# Fitting a minibinder to the surface of VirG

An aspartate sits on a helix of the regulatory protein VirG from Hyphomicrobiales, a negative charge amid several arginines and some hydrophobic side chains. What should a 76-residue minibinder offer such a surface? Every structure and binding outcome here comes from a structure prediction model, and none is measured.

The target sequence: MALEAAGEEIIGFEDWKLNLSRRQLLDPEGVEVELTTGEFDMLTTFARHAGRVLTRDVLMELTRGRNLEAFDRTIDAQIVRLRRKIETDPKKPQFIKAVRGVGYVFTAKLD

The starting binder: SEIEEYVEELKRLAEELYKRTGQKIKIPEKPTLKIVNMLIEQANASILNNEDDPEVVAKYKILKSILLKLKKILSQ

Structure prediction before any mutation:
């Protein structure tokens, strides 16, 4: 007898599915987009604070605690890497936008 | 030494940039080539992400130029 798991925690935005239970991101076509631990945690942080401008210090606090190998990991470097995976055009981002002198904001519409 | 002088200048720039942007950059006392390459990547990301602030971009470009000089020394 096969048992199916119930109740996964999923945040939807613009037809993407961010599955917190499986730590998995699916694009709008249902294809998995592989994220590093840091990229996943950063996207989760943004999705949970959609519409709120987050400073670099706040982003570092909310994503710190992962066992990462990056010596001089910076928020800006992580944003570039994440944008390359989720933005149609990373040079004209539509989900993660910079707010000059303050930080970054997630402007994708939550489902 | 020349390396030590570059490292001290990198630390000053990193502190100035932190005060202006909140972006922390850790400059080790004895950077390896691997670490210098990682710092260059971080500088490139910050230049891209701060395009709307020319003073910040200019400071990151200076930081990157010092890193490239350091990379050349460490590659010899």
């Amino acid at each position: 007898m096969a048992l199916e798991a119930a109740g996964e925690e999923i945040i939807g935005f613009e037809d993407w599915k961010l599955n917190l239970s499986r730590r998995q991101l699916l694009d709008p076509e249902g294809v998995e987009v592989e994220l590093t631990t840091g990229e996943f945690d950063m996207l989760t942080t943004f999705a949970r604070h959609a519409g709120r401008v987050l400073t670099r210090d706040v982003l570092m606090e909310l994503t710190r605690g992962r066992n990462l190998e990056a010596f001089d990991r910076t928020i800006d470097a992580q944003i570039v890497r994440l944008r390359r995976k989720i933005e149609t055009d990373p040079k004209k981002p539509q989900f993660i936008k910079a707010v000059r002198g303050v930080g970054y904001v997630f402007t994708a519409k939550l489902d | 030494s020349e390396i030590e002088e570059y490292v001290e200048e990198l630390k000053r720039l990193a502190e100035e940039l932190y005060k202006r942007t909140g972006q922390k950059i850790k400059i080790p006392e004895k950077p390896t080539l691997k670490i210098v390459n990682m710092l260059i990547e971080q500088a490139n990301a910050s230049i891209l992400n701060n395009e709307d602030d020319p003073e910040v971009v200019a400071k990151y470009k200076i930081l990157k130029s010092i890193l490239l000089k350091l990379k050349k020394i460490l590659s010899q």

Each mutant is made from the running best and compared with it. At first that is the starting binder, which the calculation cannot place on VirG with confidence. All swaps are in the binder.

## The first helix

What happens with Y18W, which enlarges an aromatic residue on the binder's first helix whose contacts are still unknown? Computed binding stays about level, and the swap is set aside. Neither version has a reliable pose to interpret.

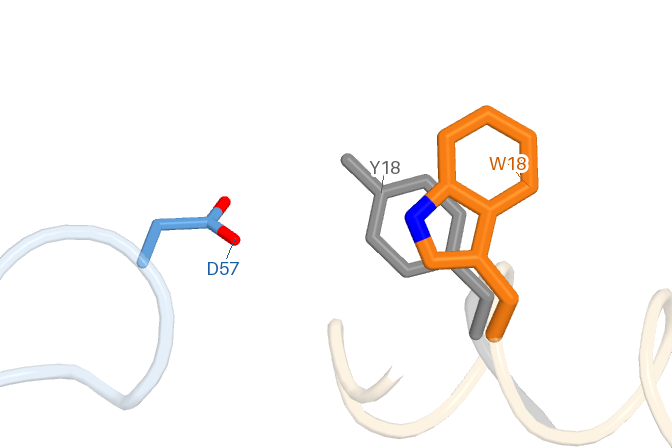
Y18W beside target D57, with the old side chain in gray, the new one in orange and target residues in blue. The close-ups each come from a single predicted structure, whose polar contacts are dashed; the text counts only contacts that most of the models share.

## The second helix and the loop beyond it

What about L48M+D53E, two conservative swaps in the second helix and the following loop, again with no known contacts? Predicted affinity is higher, and this mutant becomes the running best. A pose now emerges in which binder M48 grazes target V80 and binder E53 rests against target R100. The longer acid may reach that arginine more easily, but the two swaps' effects cannot be separated.

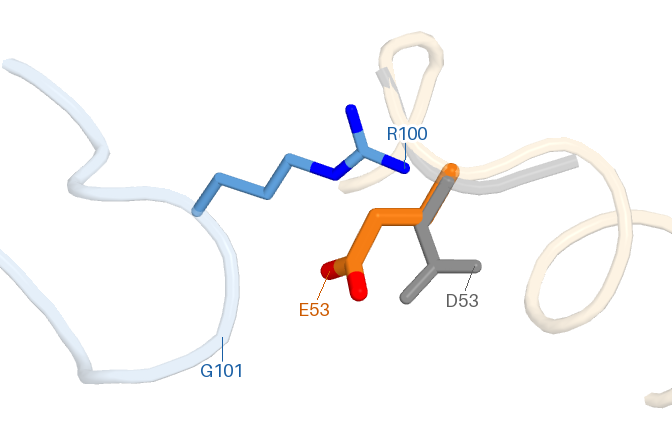
D53E with target R100 and G101.

Binder Q42, on the second helix, hydrogen-bonds to the backbone of target D72 and lies against T74, so what does Q42D do? Computed binding goes up sharply, and the swap joins the running best. The aspartate forms a salt bridge with target R73, hydrogen-bonds to the T74 backbone and touches T74 and A77. Elsewhere, binder M38 gains contact with R73, while binder Q23 and N49 lose some contacts with target D76. A short acid probably suits this spot because it can pair with the arginine and accept a backbone hydrogen bond at once.

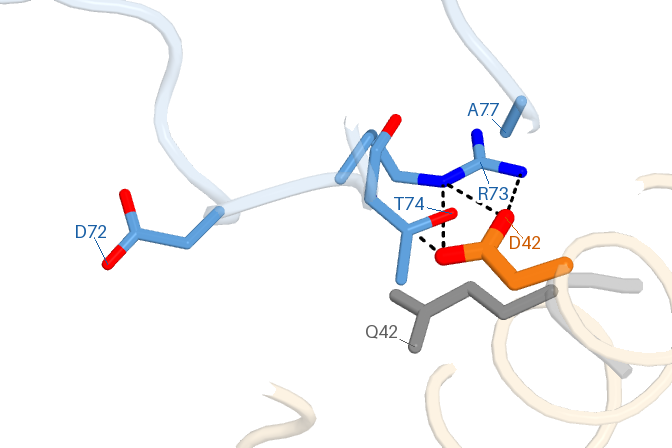
Q42D with target D72, R73, T74 and A77.

How does M38Y+S46N fare, given that binder M38 leans on target F71 and R73 and binder S46 hydrogen-bonds to target D76? The pair is predicted to be very damaging, and no dependable pose remains. Both replacements are larger, so crowding is plausible, though either could be responsible.

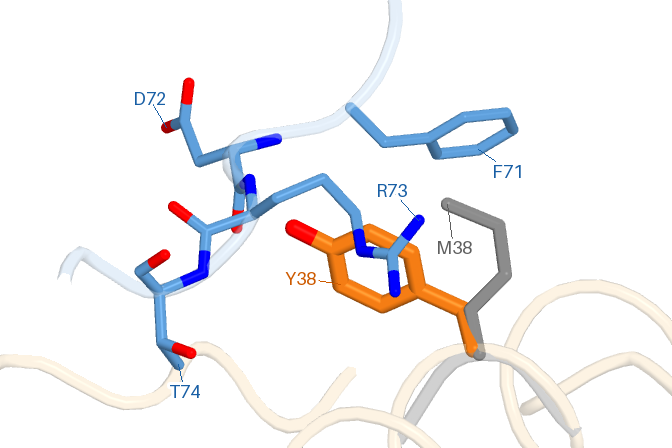
M38Y laid onto the earlier pose, with target F71, D72, R73 and T74.

Does the charge reversal D52K matter, where the binder's loop aspartate touches target R100 and bonds to it through its own backbone? It is predicted to be tolerated, leaving the running best unchanged. The lysine only brushes R100, which suggests that neither the acid nor that close contact is essential.

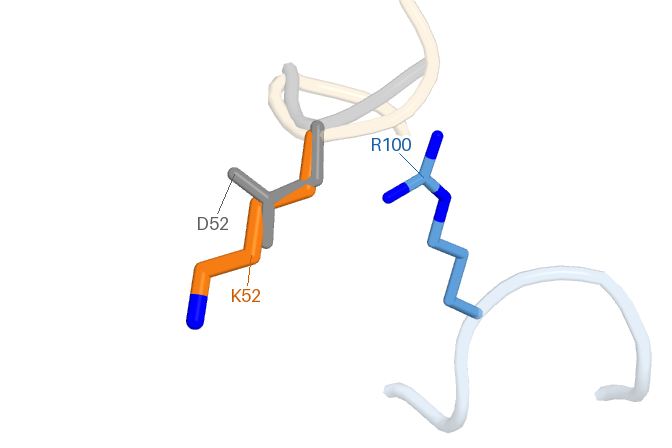
D52K beside target R100.

Binder N49 hydrogen-bonds to target R83, Y104 and the backbone of D76, and also rests on Y104; what follows from N49A? Predicted affinity is lower. Alanine touches D76 but makes none of those bonds, and it is probably too small to compensate through packing.

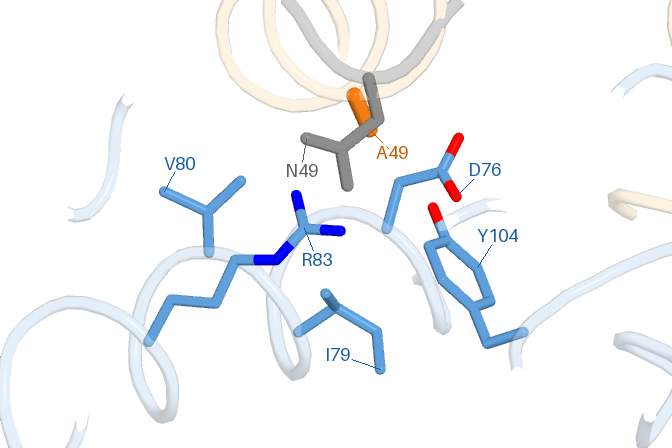
N49A among target D76, I79, V80, R83 and Y104.

And N49H, which offers those same partners a larger polar side chain? The calculation strongly disfavors it. Histidine still bonds to target R83 and Y104 and touches D76 and Y104, but the bond to the D76 backbone disappears. So do the bonds from binder N50 to target D76 and from binder E53 to the target G101 backbone. The rigid ring may keep its own partners at the cost of displacing its neighbors.

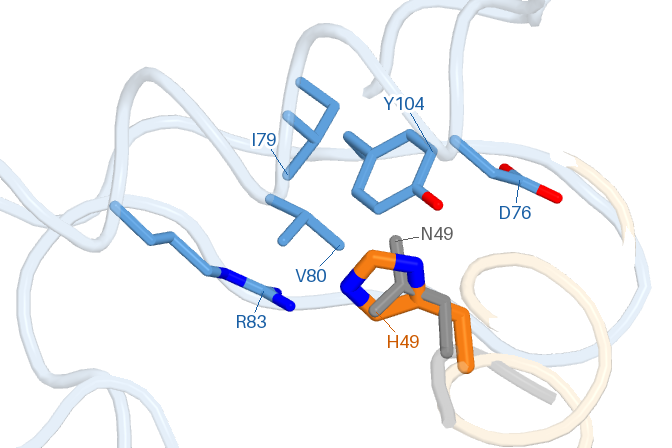
N49H among target D76, I79, V80, R83 and Y104.

What does M38V do to a binder position that lies against target F71 and R73? Computed binding hardly moves, and methionine stays. Valine reaches both of the same residues, so a smaller hydrophobic side chain appears sufficient.

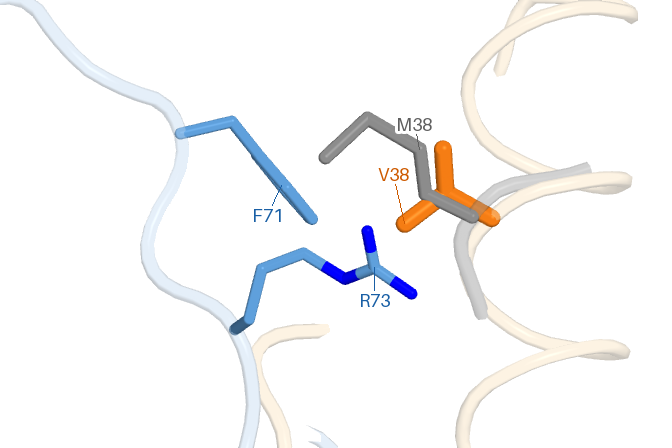
M38V with target F71 and R73.

Binder A45 nestles against target D76, A77 and V80, so what comes of putting a positive charge there with A45K? Computed binding drops steeply, and the binder can no longer be placed reliably. Lysine could in principle pair with D76, but the two helices probably sit too close to admit it.

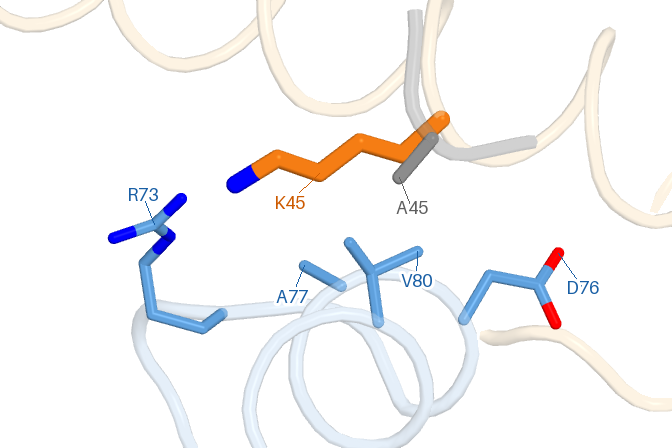
A45K with target R73, D76, A77 and V80.

What of D42I, which puts a branched hydrocarbon where the binder's aspartate engages target R73, T74 and A77? Predicted affinity is far lower, with no trustworthy pose. Isoleucine can supply neither the salt bridge nor the hydrogen bond to the T74 backbone, which likely explains the loss.

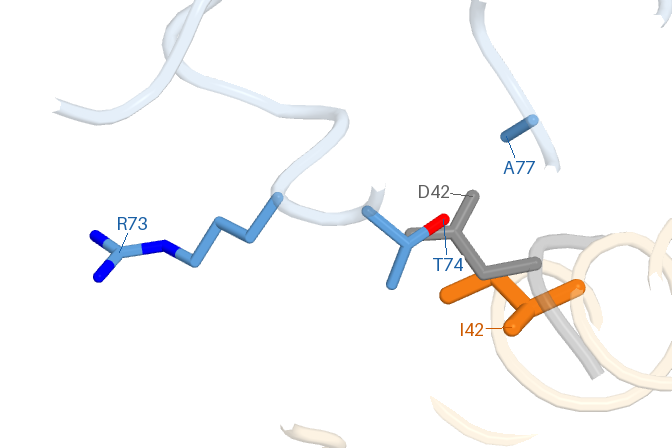
D42I with target R73, T74 and A77.

Does the answer change with D42I+E53K, which also reverses the charge of the binder glutamate that rests on target R100 and bonds to the G101 backbone? This mutant too falls far below the running best in computed binding, and its placement is uncertain. Lysine might repel R100, but D42I alone does comparable harm, so we learn little about position 53.

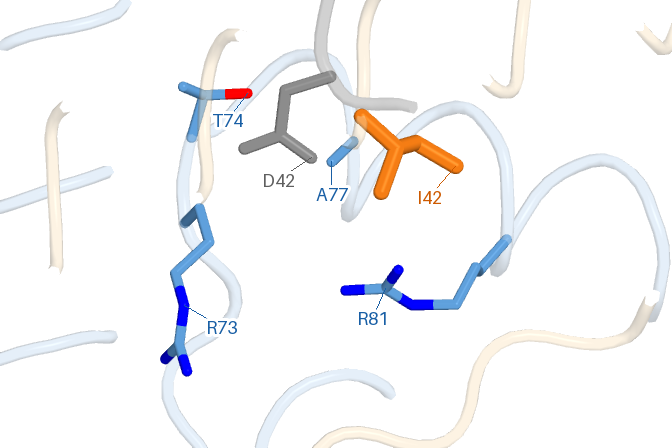
D42I in the double mutant, with target R73, T74, A77 and R81.

How about V7I+N49L, when binder V7 on the first helix has no lasting target contact and N49 bonds to target D76, R83 and Y104? The pair is predicted to be tolerated, though it is not carried forward. Position 7 still makes no consistent contact, while leucine trades the hydrogen bonds for packing against target D76, I79 and V80. Set beside alanine and histidine, this suggests that position 49 accepts either well-placed polar bonds or a hydrophobic side chain that fills the space, although V7I may contribute.

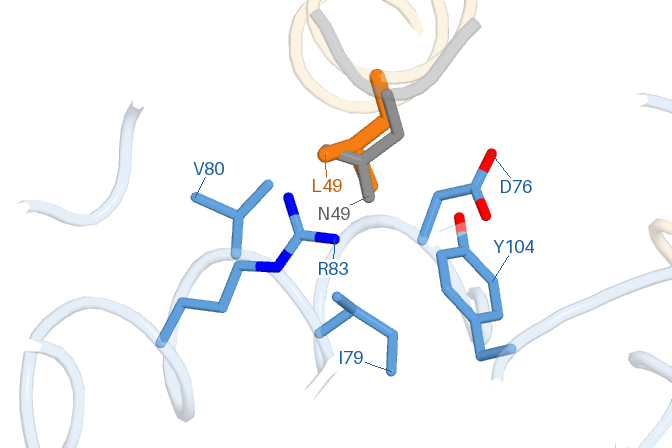
N49L among target D76, I79, V80, R83 and Y104.

What does A45R bring to the place where the binder's alanine meets target D76, A77 and V80? It is predicted to be severely damaging, and the model settles on no clear pose. Arginine and lysine thus agree, most simply because a long side chain has no room. Repulsion from the target's arginines could also play a part.

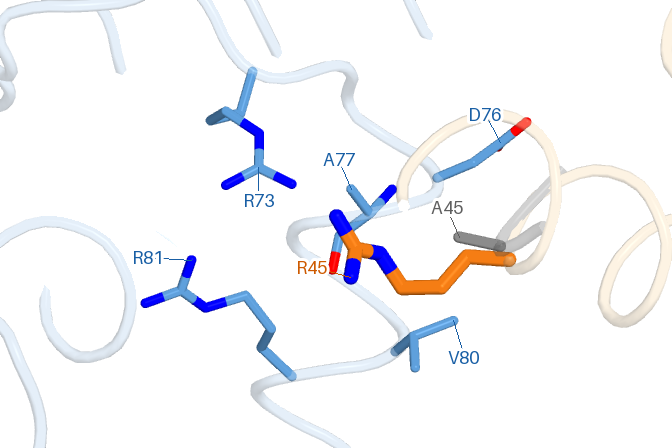
A45R laid onto the earlier pose, with target R73, D76, A77, V80 and R81.

## The loops and their neighboring helices

Binder Q23, in the loop after the first helix, touches target R56, T74 and I75 and bonds to the backbone of I75 and D76; how does Q23Y do? Computed binding goes down a long way, leaving no credible pose. A bulky ring presumably cannot reproduce the fit of a slender amide against that backbone.

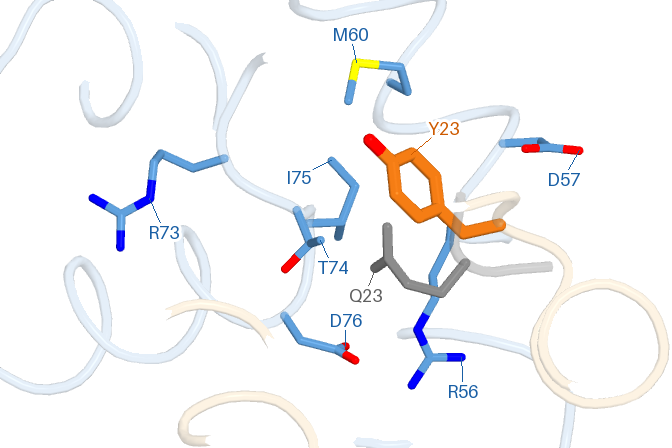
Q23Y with nearby target residues, including R56, T74, I75 and D76.

What results from E41L+D52L, where binder E41 on the second helix forms a salt bridge with target R73 and binder D52 contacts target R100? The calculation disfavors the pair. L41 only skims R73, and L52 makes glancing contact with target R56, D76 and R100.

The interface also rearranges. Binder E51 gains a salt bridge with target R83 and contact with A98, and the binder's N50 backbone bonds to target R100. Meanwhile binder Q23 and N49 lose their bonds to the target D76 backbone, and binder A45 parts from target V80. Since position 52 tolerates lysine, the lost E41 salt bridge is a reasonable suspect, but no mutant isolates it.

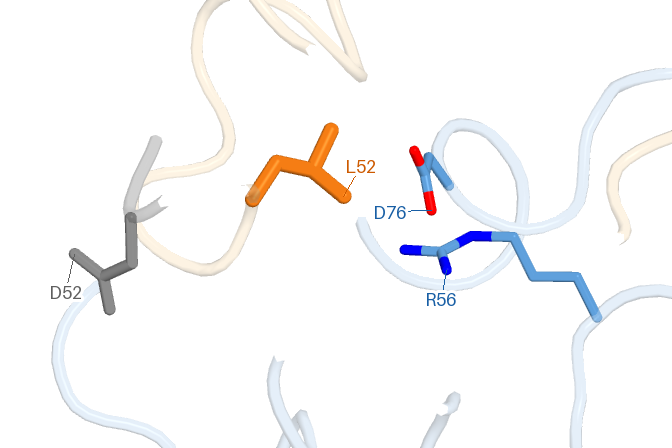
D52L with target R56 and D76, the old binder laid onto the new pose.

What should we expect of Q23R+N50K, when binder Q23 bonds to the target backbone at I75 and D76, and binder N50 on the second helix bonds to target R56 and D76? Predicted affinity is much lower, and the pose becomes unreliable. Two longer, positive side chains near R56 may bring both repulsion and crowding, with the share of each swap unknown.

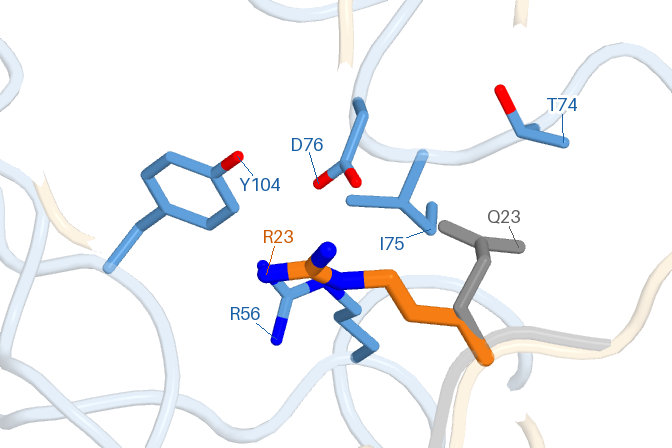
Q23R laid onto the earlier pose, with target R56, T74, I75, D76 and Y104.

What does R20Q do, at a position on the binder's first helix with no persistent target contact? It is predicted to be advantageous, and this mutant becomes the running best. Glutamine has no regular partner either, so contacts do not explain the gain. Removing a positive charge might ease the approach to an arginine-rich surface.

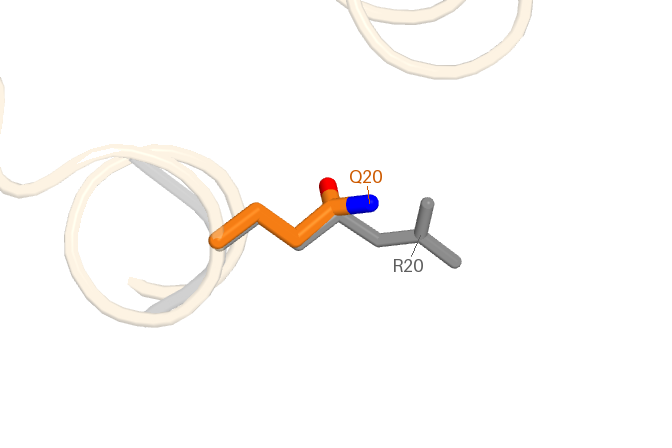
R20Q, with no target residue close enough to be drawn.

And what of Q23A, which shortens the binder glutamine that lies against target R56 and T74 and bonds to the I75 and D76 backbone? Computed binding falls heavily. Alanine scarcely reaches R56 and makes neither backbone bond. Binder K24 now comes near the like charge of target R64, binder D42 loses its packing against target R73, and binder N49 gains packing against target D76. With both a smaller and a larger replacement disfavored, glutamine's reach and hydrogen bonding seem to be what matters.

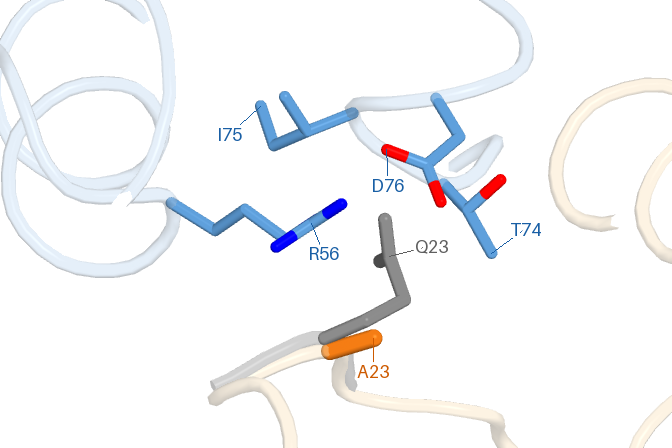
Q23A with target R56, T74, I75 and D76.

## The whole interface

The best design overall carries R20Q+Q42D+L48M+D53E. Its predicted affinity is far higher than that of the starting binder, and its interface is modelled with confidence.

Its sequence: SEIEEYVEELKRLAEELYKQTGQKIKIPEKPTLKIVNMLIEDANASIMNNEDEPEVVAKYKILKSILLKLKKILSQ

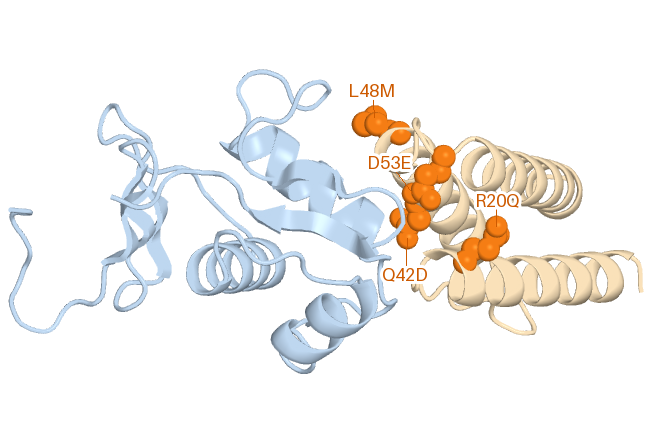
The final complex, with the target in pale blue, the binder in pale orange and the side chains that differ from the start as orange spheres.

So what does VirG want from a binder? The predictions favor a short acid at binder position 42, paired with target R73 and the T74 backbone, and glutamine at 23, bonded to the backbone of target I75 and D76. Around D76, the aspartate amid the arginines, they favor neutral polar side chains: binder S46, N49 and N50 all hydrogen-bond to it, although 46 and 50 are tested only in double mutants. Leucine appears to be an alternative at 49, whereas alanine and histidine are disfavored.

The predictions also favor alanine at binder position 45, against target A77 and V80, and methionine or valine at 38, which joins binder I35 and L39 around target F71. At the edges, binder Y18 bonds to target D57, the binder's T21 backbone bonds to target R56, and binder E53 reaches target R100 and G101. Keeping the acid at 41 looks prudent, and glutamine is preferred to arginine at 20.

What the predictions discourage is a long, positive side chain at 45, a hydrophobic replacement for the acid at 42, and loss of the amide at 23. Lysine is tolerated at loop position 52, but every mutant that adds one to the center of the interface has far lower predicted affinity.